Student: The target is a bacterial ADP-ribosylation/crystallin J1 protein, or possibly one domain of it, and the binder is a 71-residue minibinder.

Target: MAPPIYKNQNNTTVLYRPVGQKELDLIQESGYTTFPARLPHQPIFYPVLNEEYAIQIARDWNTKDKASGYVGYVTRFQVKSDFLQRYTVQTVGGLQHQEYWIPAEDLDNFNTHIVGKIEVIAEFRNEE

Starting binder: QFLSDEEFIKKMEEVPIQLGKLKKELKEIMKKGRSAYIEAFKKLNEFMQKNGIYGIPPNKMDKIFELIEWN

Structure prediction before any mutation:
Amino acid sequence: MAPPIYKNQNNTTVLYRPVGQKELDLIQESGYTTFPARLPHQPIFYPVLNEEYAIQIARDWNTKDKASGYVGYVTRFQVKSDFLQRYTVQTVGGLQHQEYWIPAEDLDNFNTHIVGKIEVIAEFRNEE
Amino acid sequence: QFLSDEEFIKKMEEVPIQLGKLKKELKEIMKKGRSAYIEAFKKLNEFMQKNGIYGIPPNKMDKIFELIEWN
Repeated sequence: MAPPIYKNQNNTTVLYRPVGQKELDLIQESGYTTFPARLPHQPIFYPVLNEEYAIQIARDWNTKDKASGYVGYVTRFQVKSDFLQRYTVQTVGGLQHQEYWIPAEDLDNFNTHIVGKIEVIAEFRNEE
Repeated sequence: QFLSDEEFIKKMEEVPIQLGKLKKELKEIMKKGRSAYIEAFKKLNEFMQKNGIYGIPPNKMDKIFELIEWN
């Protein structure tokens, strides 16, 4: 059974993104309003639909990843649902592993459709 | 269970014929330029699932492309 997609009454969709320390620092510098631009060799921005999937990545992958600073954070944010209609949900691995594949060139526009603040809802380090 | 980069590379290299076919398919897909990334990523994800390779999460597909050194 596919994990539920949470939508609120303001026609927004809740999405998640596991991030490392450097990306979180940039999110903080934005005032928790935007995700940073992708590096030149990173053609896709990957927000995920399932909180448990984001937790799995942050806890089990980011904490072992040098580029992440060996720490994983789970971010949660809302984006206008009508904007998301231009993209399709990708199912990767199992049915519970749903994400959008947002072209890097679209990220600035994607950021303008984020509603409210990007929230940090979990933090993982190896000792945990 | 996620693998380190080195373990992931080694696992991919244990299926050299299948990896060779994948690289050829990706090279053909990418002839369309940047507009083909979604199609290429779908092929790569399908390959990893078919071969039971879960070392790097699929939402890090750009990292996976980097590691397999396709041309």

Where does the binder sit?

Tutor: Against a target loop carrying Q42, P43, I44 and Y46, with W101 and a helix bearing Q56, I57 and W61. All structures and outcomes here are computed, not measured.

Student: In binder helix 3, Y37 touches target P43, and F41 lies against target I44, Y46 and W101. Is Y37A/F41Q expected to keep, gain or lose binding?

Tutor: It is predicted to gain, and becomes the working design. A37 touches target P43 and I44, while Q41 keeps the old contacts and hydrogen-bonds to target Y46. That bond may help, but this variant cannot separate the edits.

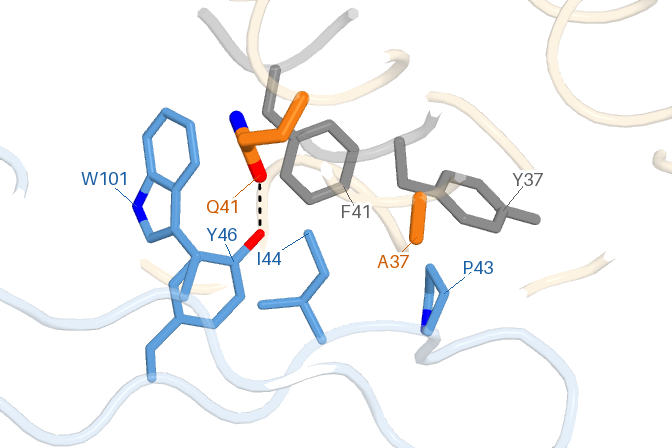
Y37A/F41Q beside target P43, I44, Y46 and W101, with old side chains gray, new ones orange and target residues blue. Each close-up shows one of several predicted models, with close polar atoms joined by dashes; some don't hold up in repeat predictions, and the text doesn't count them.

Student: Binder D62, in helix 4, touches target Q42. Going by predicted binding, is Q41E/D62E worth synthesizing?

Tutor: No, it is predicted to bind worse, although E41 retains glutamine's contacts and E62 adds a hydrogen bond to target Q42. Either edit could be responsible.

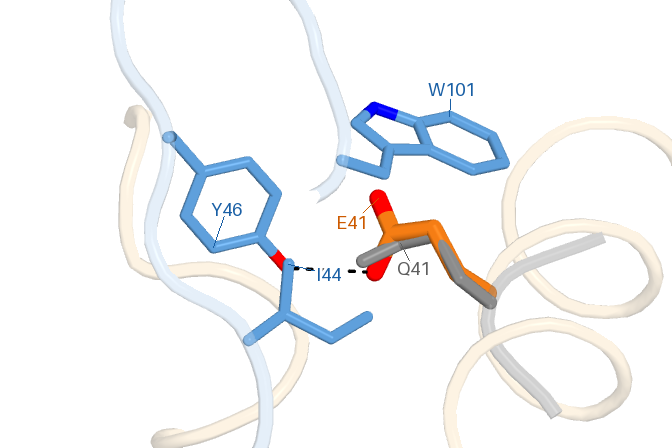
Q41E with target I44, Y46 and W101.

Student: How would Q41E alone, replacing the amide bonded to target Y46, change the interaction?

Tutor: It is predicted to weaken it. The hydrogen bond survives, so the likely cost is placing a charge against the target's largely nonpolar I44 and W101.

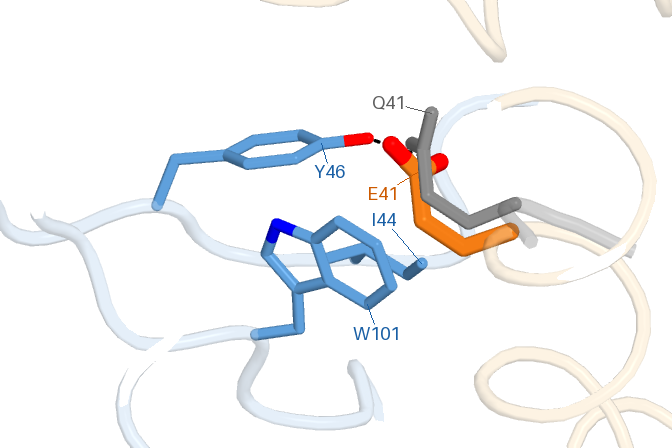
Q41E against target I44, Y46 and W101.

Student: Binder N45, in helix 3, touches target W101. Is N45K an upgrade?

Tutor: No, a predicted sideways move, so N45 stays. Lysine keeps that contact and hydrogen-bonds to the target's T91 backbone, perhaps too exposed a bond to matter.

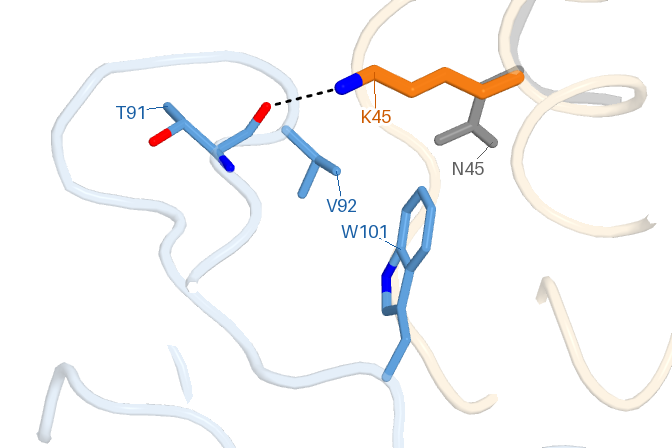
N45K near target T91, V92 and W101.

Student: Binder K60, in helix 4, has no lasting target contact. Predict the effect of K60L on complex formation.

Tutor: It is predicted to be favoured, and K60L joins the working design. Leucine rests on target W61, whose broad ring plausibly suits a nonpolar partner. Binder K63 and the L3 backbone also engage that tryptophan, and binder R34 reaches target E105.

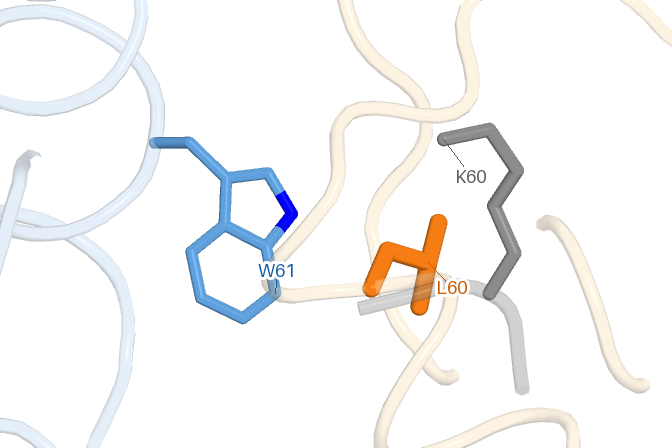
K60L beside target W61, with the old binder laid onto the new pose.

Student: Next door, binder M61 leans on target Y46. True or false: M61R would favour binding.

Tutor: False; it is predicted to disfavour it. Arginine keeps that contact and forms a salt bridge with target E99, but binder F2 loses target D60 and W61. The ion pair may not repay the disturbed packing.

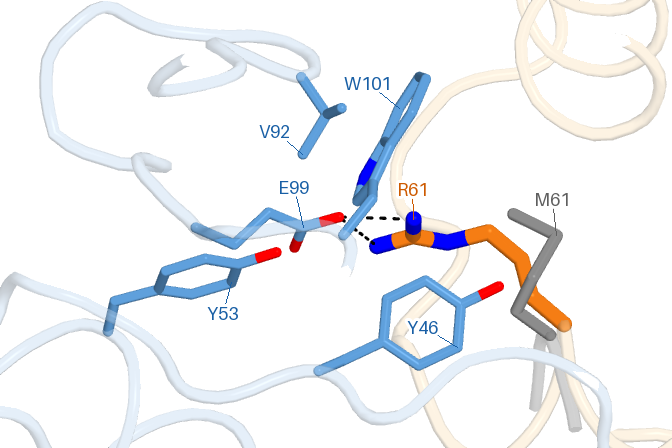
M61R near target Y46 and E99.

Student: Binder D62 now forms a salt bridge with target R38 besides touching Q42. Should D62A keep, gain or lose binding?

Tutor: It is expected to keep it, and D62 stays. Alanine trades both contacts for target Y46, and binder N59 hydrogen-bonds to the target's P18 backbone. The salt bridge appears dispensable.

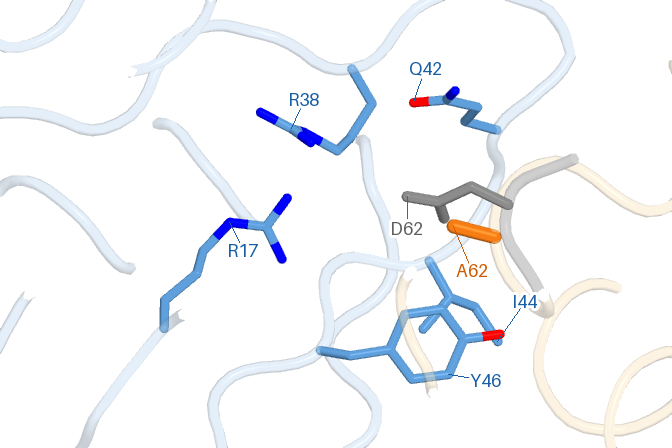
D62A among target R38, Q42 and Y46.

Student: Is Q41F, restoring the ring in place of the amide bonded to target Y46, worth synthesizing?

Tutor: No, it is expected to bind worse. Phenylalanine touches target I44 and W101 but loses Y46, and the binder shifts. This isolates position 41, suggesting glutamine's bond helps hold the pose.

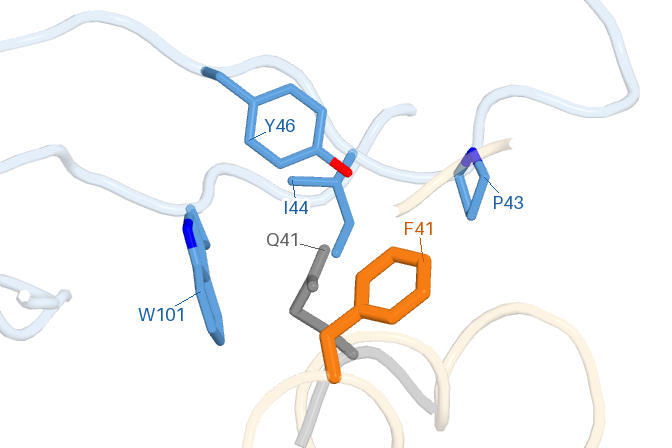
Q41F with target I44, Y46 and W101.

Student: How would Q41W change the interaction at that same spot?

Tutor: It is expected to weaken it. Tryptophan touches all three of glutamine's partners plus target V92, but the hydrogen bond disappears and the binder again shifts. Extra surface apparently cannot replace a polar fit.

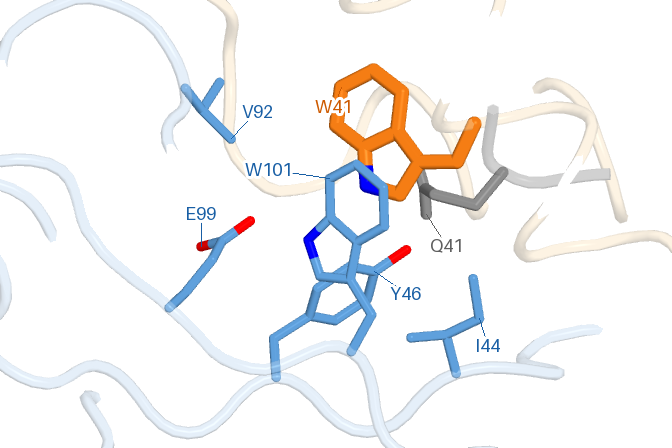
Q41W among target I44, Y46, V92 and W101.

Student: Binder P57, in a loop, touches target I57 and W61. Is Q41F/P57E an upgrade?

Tutor: No, a predicted downgrade. E57 keeps only target W61, F41 loses target Y46, and the pose moves. Q41F is unfavourable alone, so the proline's share is unclear.

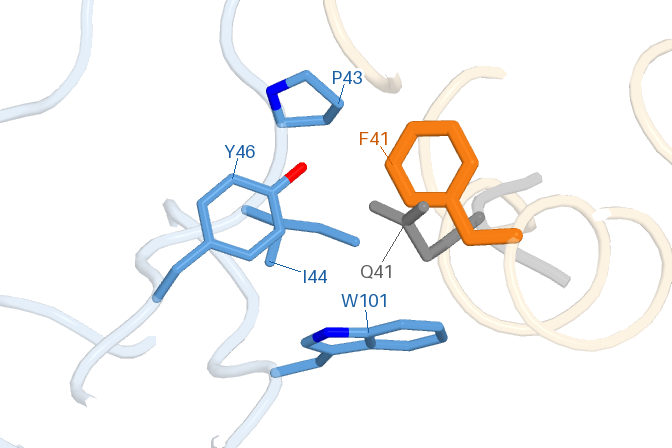
Q41F near target P43, I44, Y46 and W101.

Student: Predict the effect of D62I, replacing the aspartate that meets target R38 and Q42.

Tutor: Complex formation is predicted to be strongly disfavoured. Isoleucine keeps only target Q42, and binder F2 and L3 lose target W61. Since alanine is tolerated, I suspect branched, nonpolar bulk rather than the missing salt bridge.

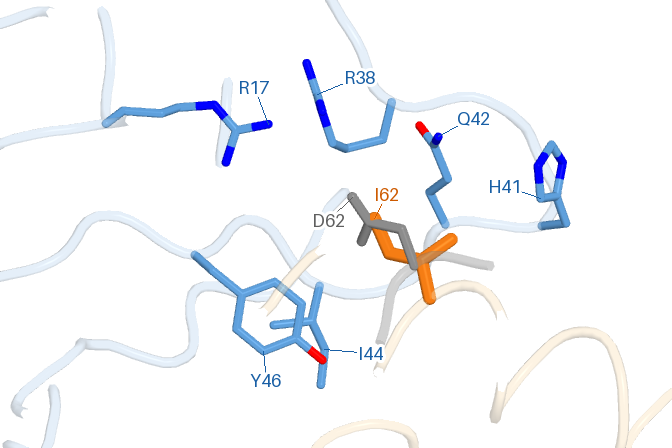
D62I near target R38 and Q42.

Student: Binder F65, in helix 4, rests on target P43. True or false: F65T would favour binding.

Tutor: False; it is predicted to weaken binding. Threonine still touches target P43 and hydrogen-bonds to the target's H41 backbone, but an aromatic ring probably covers proline better.

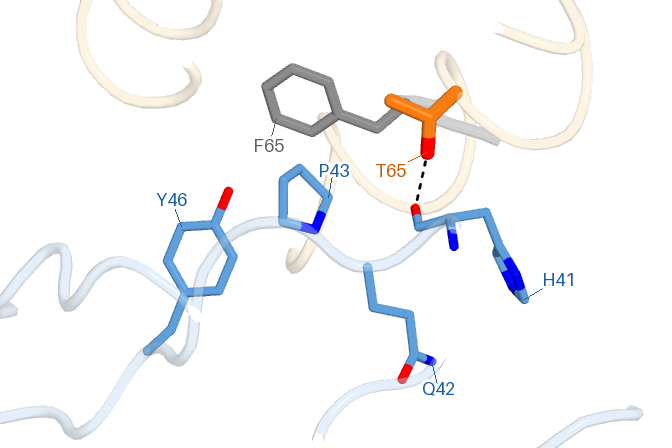
F65T beside target H41 and P43.

Student: Binder R34, in a loop, touches target E105. Is R34N expected to keep, gain or lose binding?

Tutor: It is predicted to lose binding. Asparagine keeps the contact, but presumably complements this acidic patch less well than a long, positive side chain.

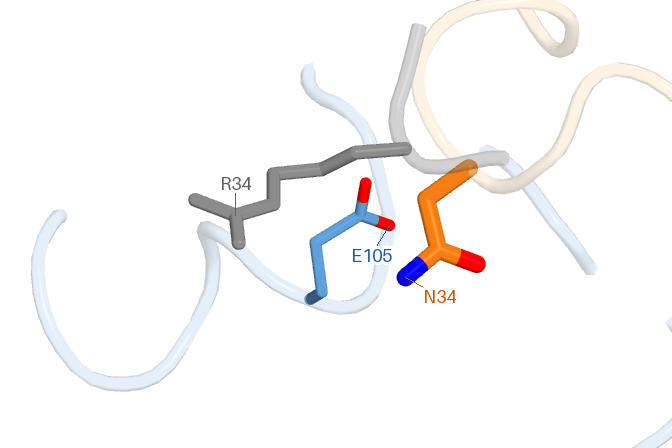
R34N beside target E105.

Student: Binder Q41 bonds to target Y46, and binder L60 covers target W61. Is the double reversion Q41F/L60K worth synthesizing?

Tutor: No, its predicted binding is weaker. Both interactions vanish and the binder shifts, consistent with what each position shows separately.

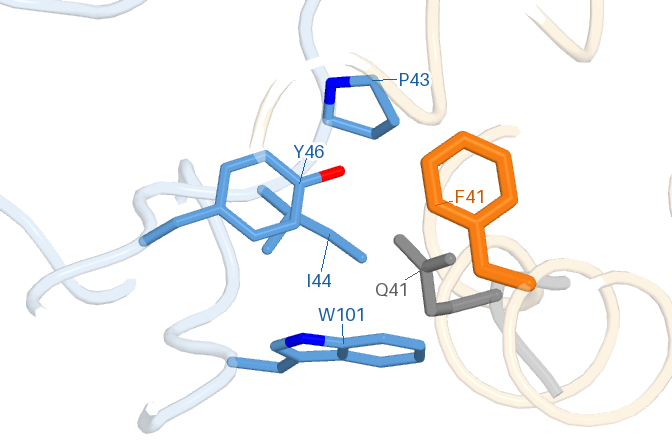
Q41F against target I44, Y46 and W101.

Student: Binder A37 touches target P43 and I44. How would A37G change the interaction?

Tutor: It isn't expected to, so alanine stays. Glycine only grazes both, but binder M30 reaches target P43, which may compensate.

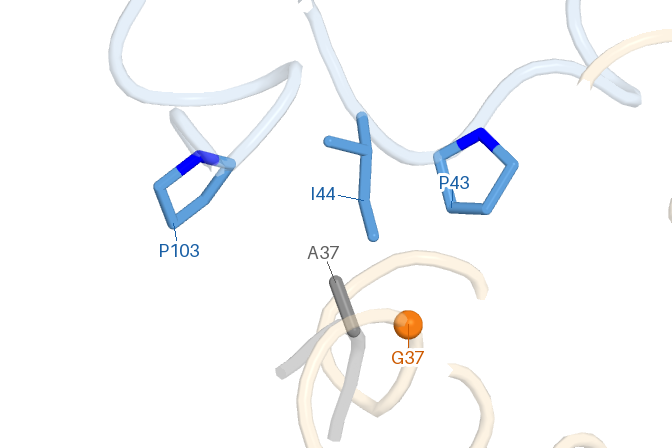
A37G near target P43 and I44.

Student: Its neighbour, binder I38, lies against target W101 and P103. Is I38V an upgrade?

Tutor: No, a predicted sideways move, and I38 stays. Valine keeps target W101 and loses P103, suggesting the tryptophan contact suffices.

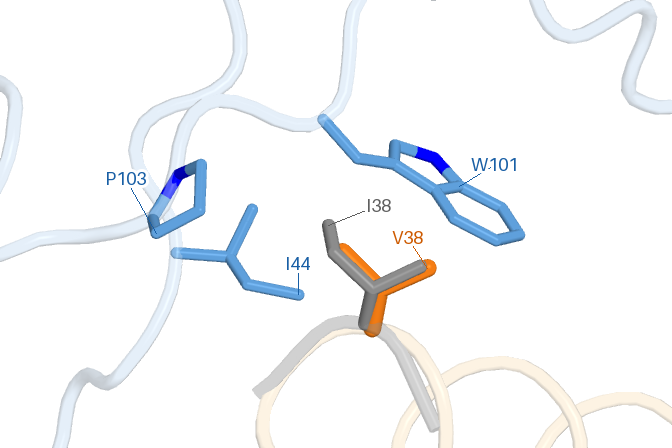
I38V beside target W101 and P103.

Student: Binder M48, in helix 3, makes no consistent target contact. Predict the effect of M48L.

Tutor: Complex formation is predicted to be favoured, and M48L enters the working design. Leucine makes no steady contact either, though binder A37 gains target P103. The contacts don't explain the gain; better packing within the binder is one guess.

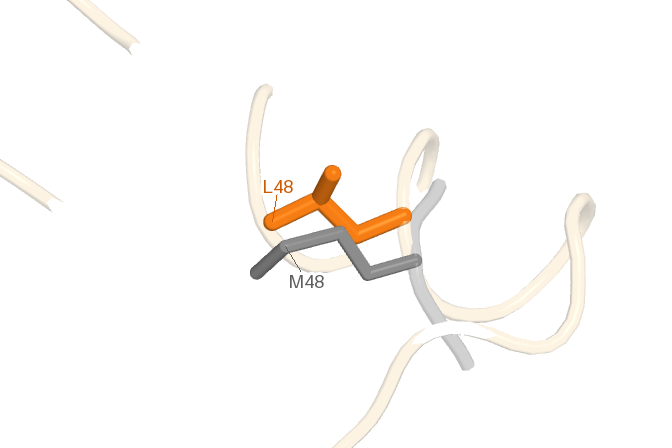
M48L, with no target residue close enough to draw.

Student: In binder helix 4, N59 touches target W61 and M61 touches target Y46. True or false: N59D/M61R would favour binding.

Tutor: False; it is expected to disfavour it. D59 forms salt bridges with target R17 and R38, and R61 with target E99, but R61 leaves target Y46. Given M61R's earlier result, N59D cannot be judged separately.

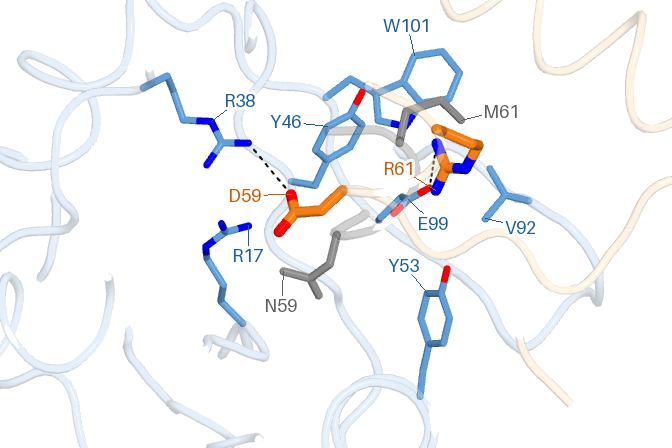
N59D/M61R near target R17, R38, Y46 and E99.

Student: Binder N45 now only brushes target W101, while M61 rests on target Y46. Should N45Q/M61R keep, gain or lose binding?

Tutor: It is predicted to lose a great deal. Q45 grazes target V92 and W101, R61 pairs with target E99, and binder F2 loses target D60 and W61, as with M61R alone. The contacts don't explain the larger drop.

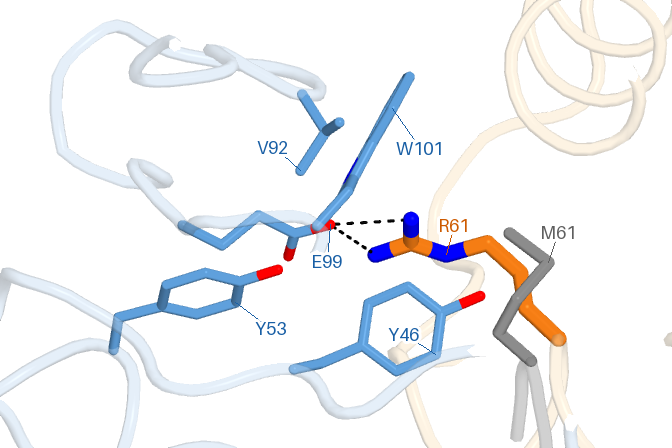
M61R beside target Y46 and E99.

Student: Which design is best overall?

Tutor: The one carrying Y37A/F41Q/M48L/K60L, predicted to bind far better than the start, with a confidently modelled interface.

Final binder: QFLSDEEFIKKMEEVPIQLGKLKKELKEIMKKGRSAAIEAQKKLNEFLQKNGIYGIPPNLMDKIFELIEWN

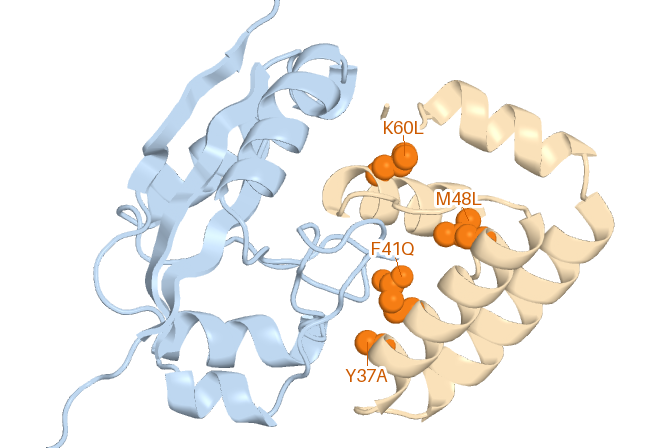
The final complex, with the target pale blue, the binder pale orange and side chains that differ from the start as orange spheres.

Student: What does this target want from a binder?

Tutor: The predictions favour a neutral amide at binder position 41 to hydrogen-bond with target Y46, and leucine at 60 against target W61. Around these, they favour the binder's M61 on target Y46, its aromatic F65 on target P43, its positive R34 by target E105, and leucine at 48 away from the interface. Binder position 37 accommodates a small residue, and 38 either isoleucine or valine.

They disfavour glutamate or the aromatics phenylalanine and tryptophan at binder position 41, arginine at 61 and isoleucine at 62. An added salt bridge or hydrogen bond is no guarantee of better predicted binding, especially when packing around target Y46 and W61 is lost.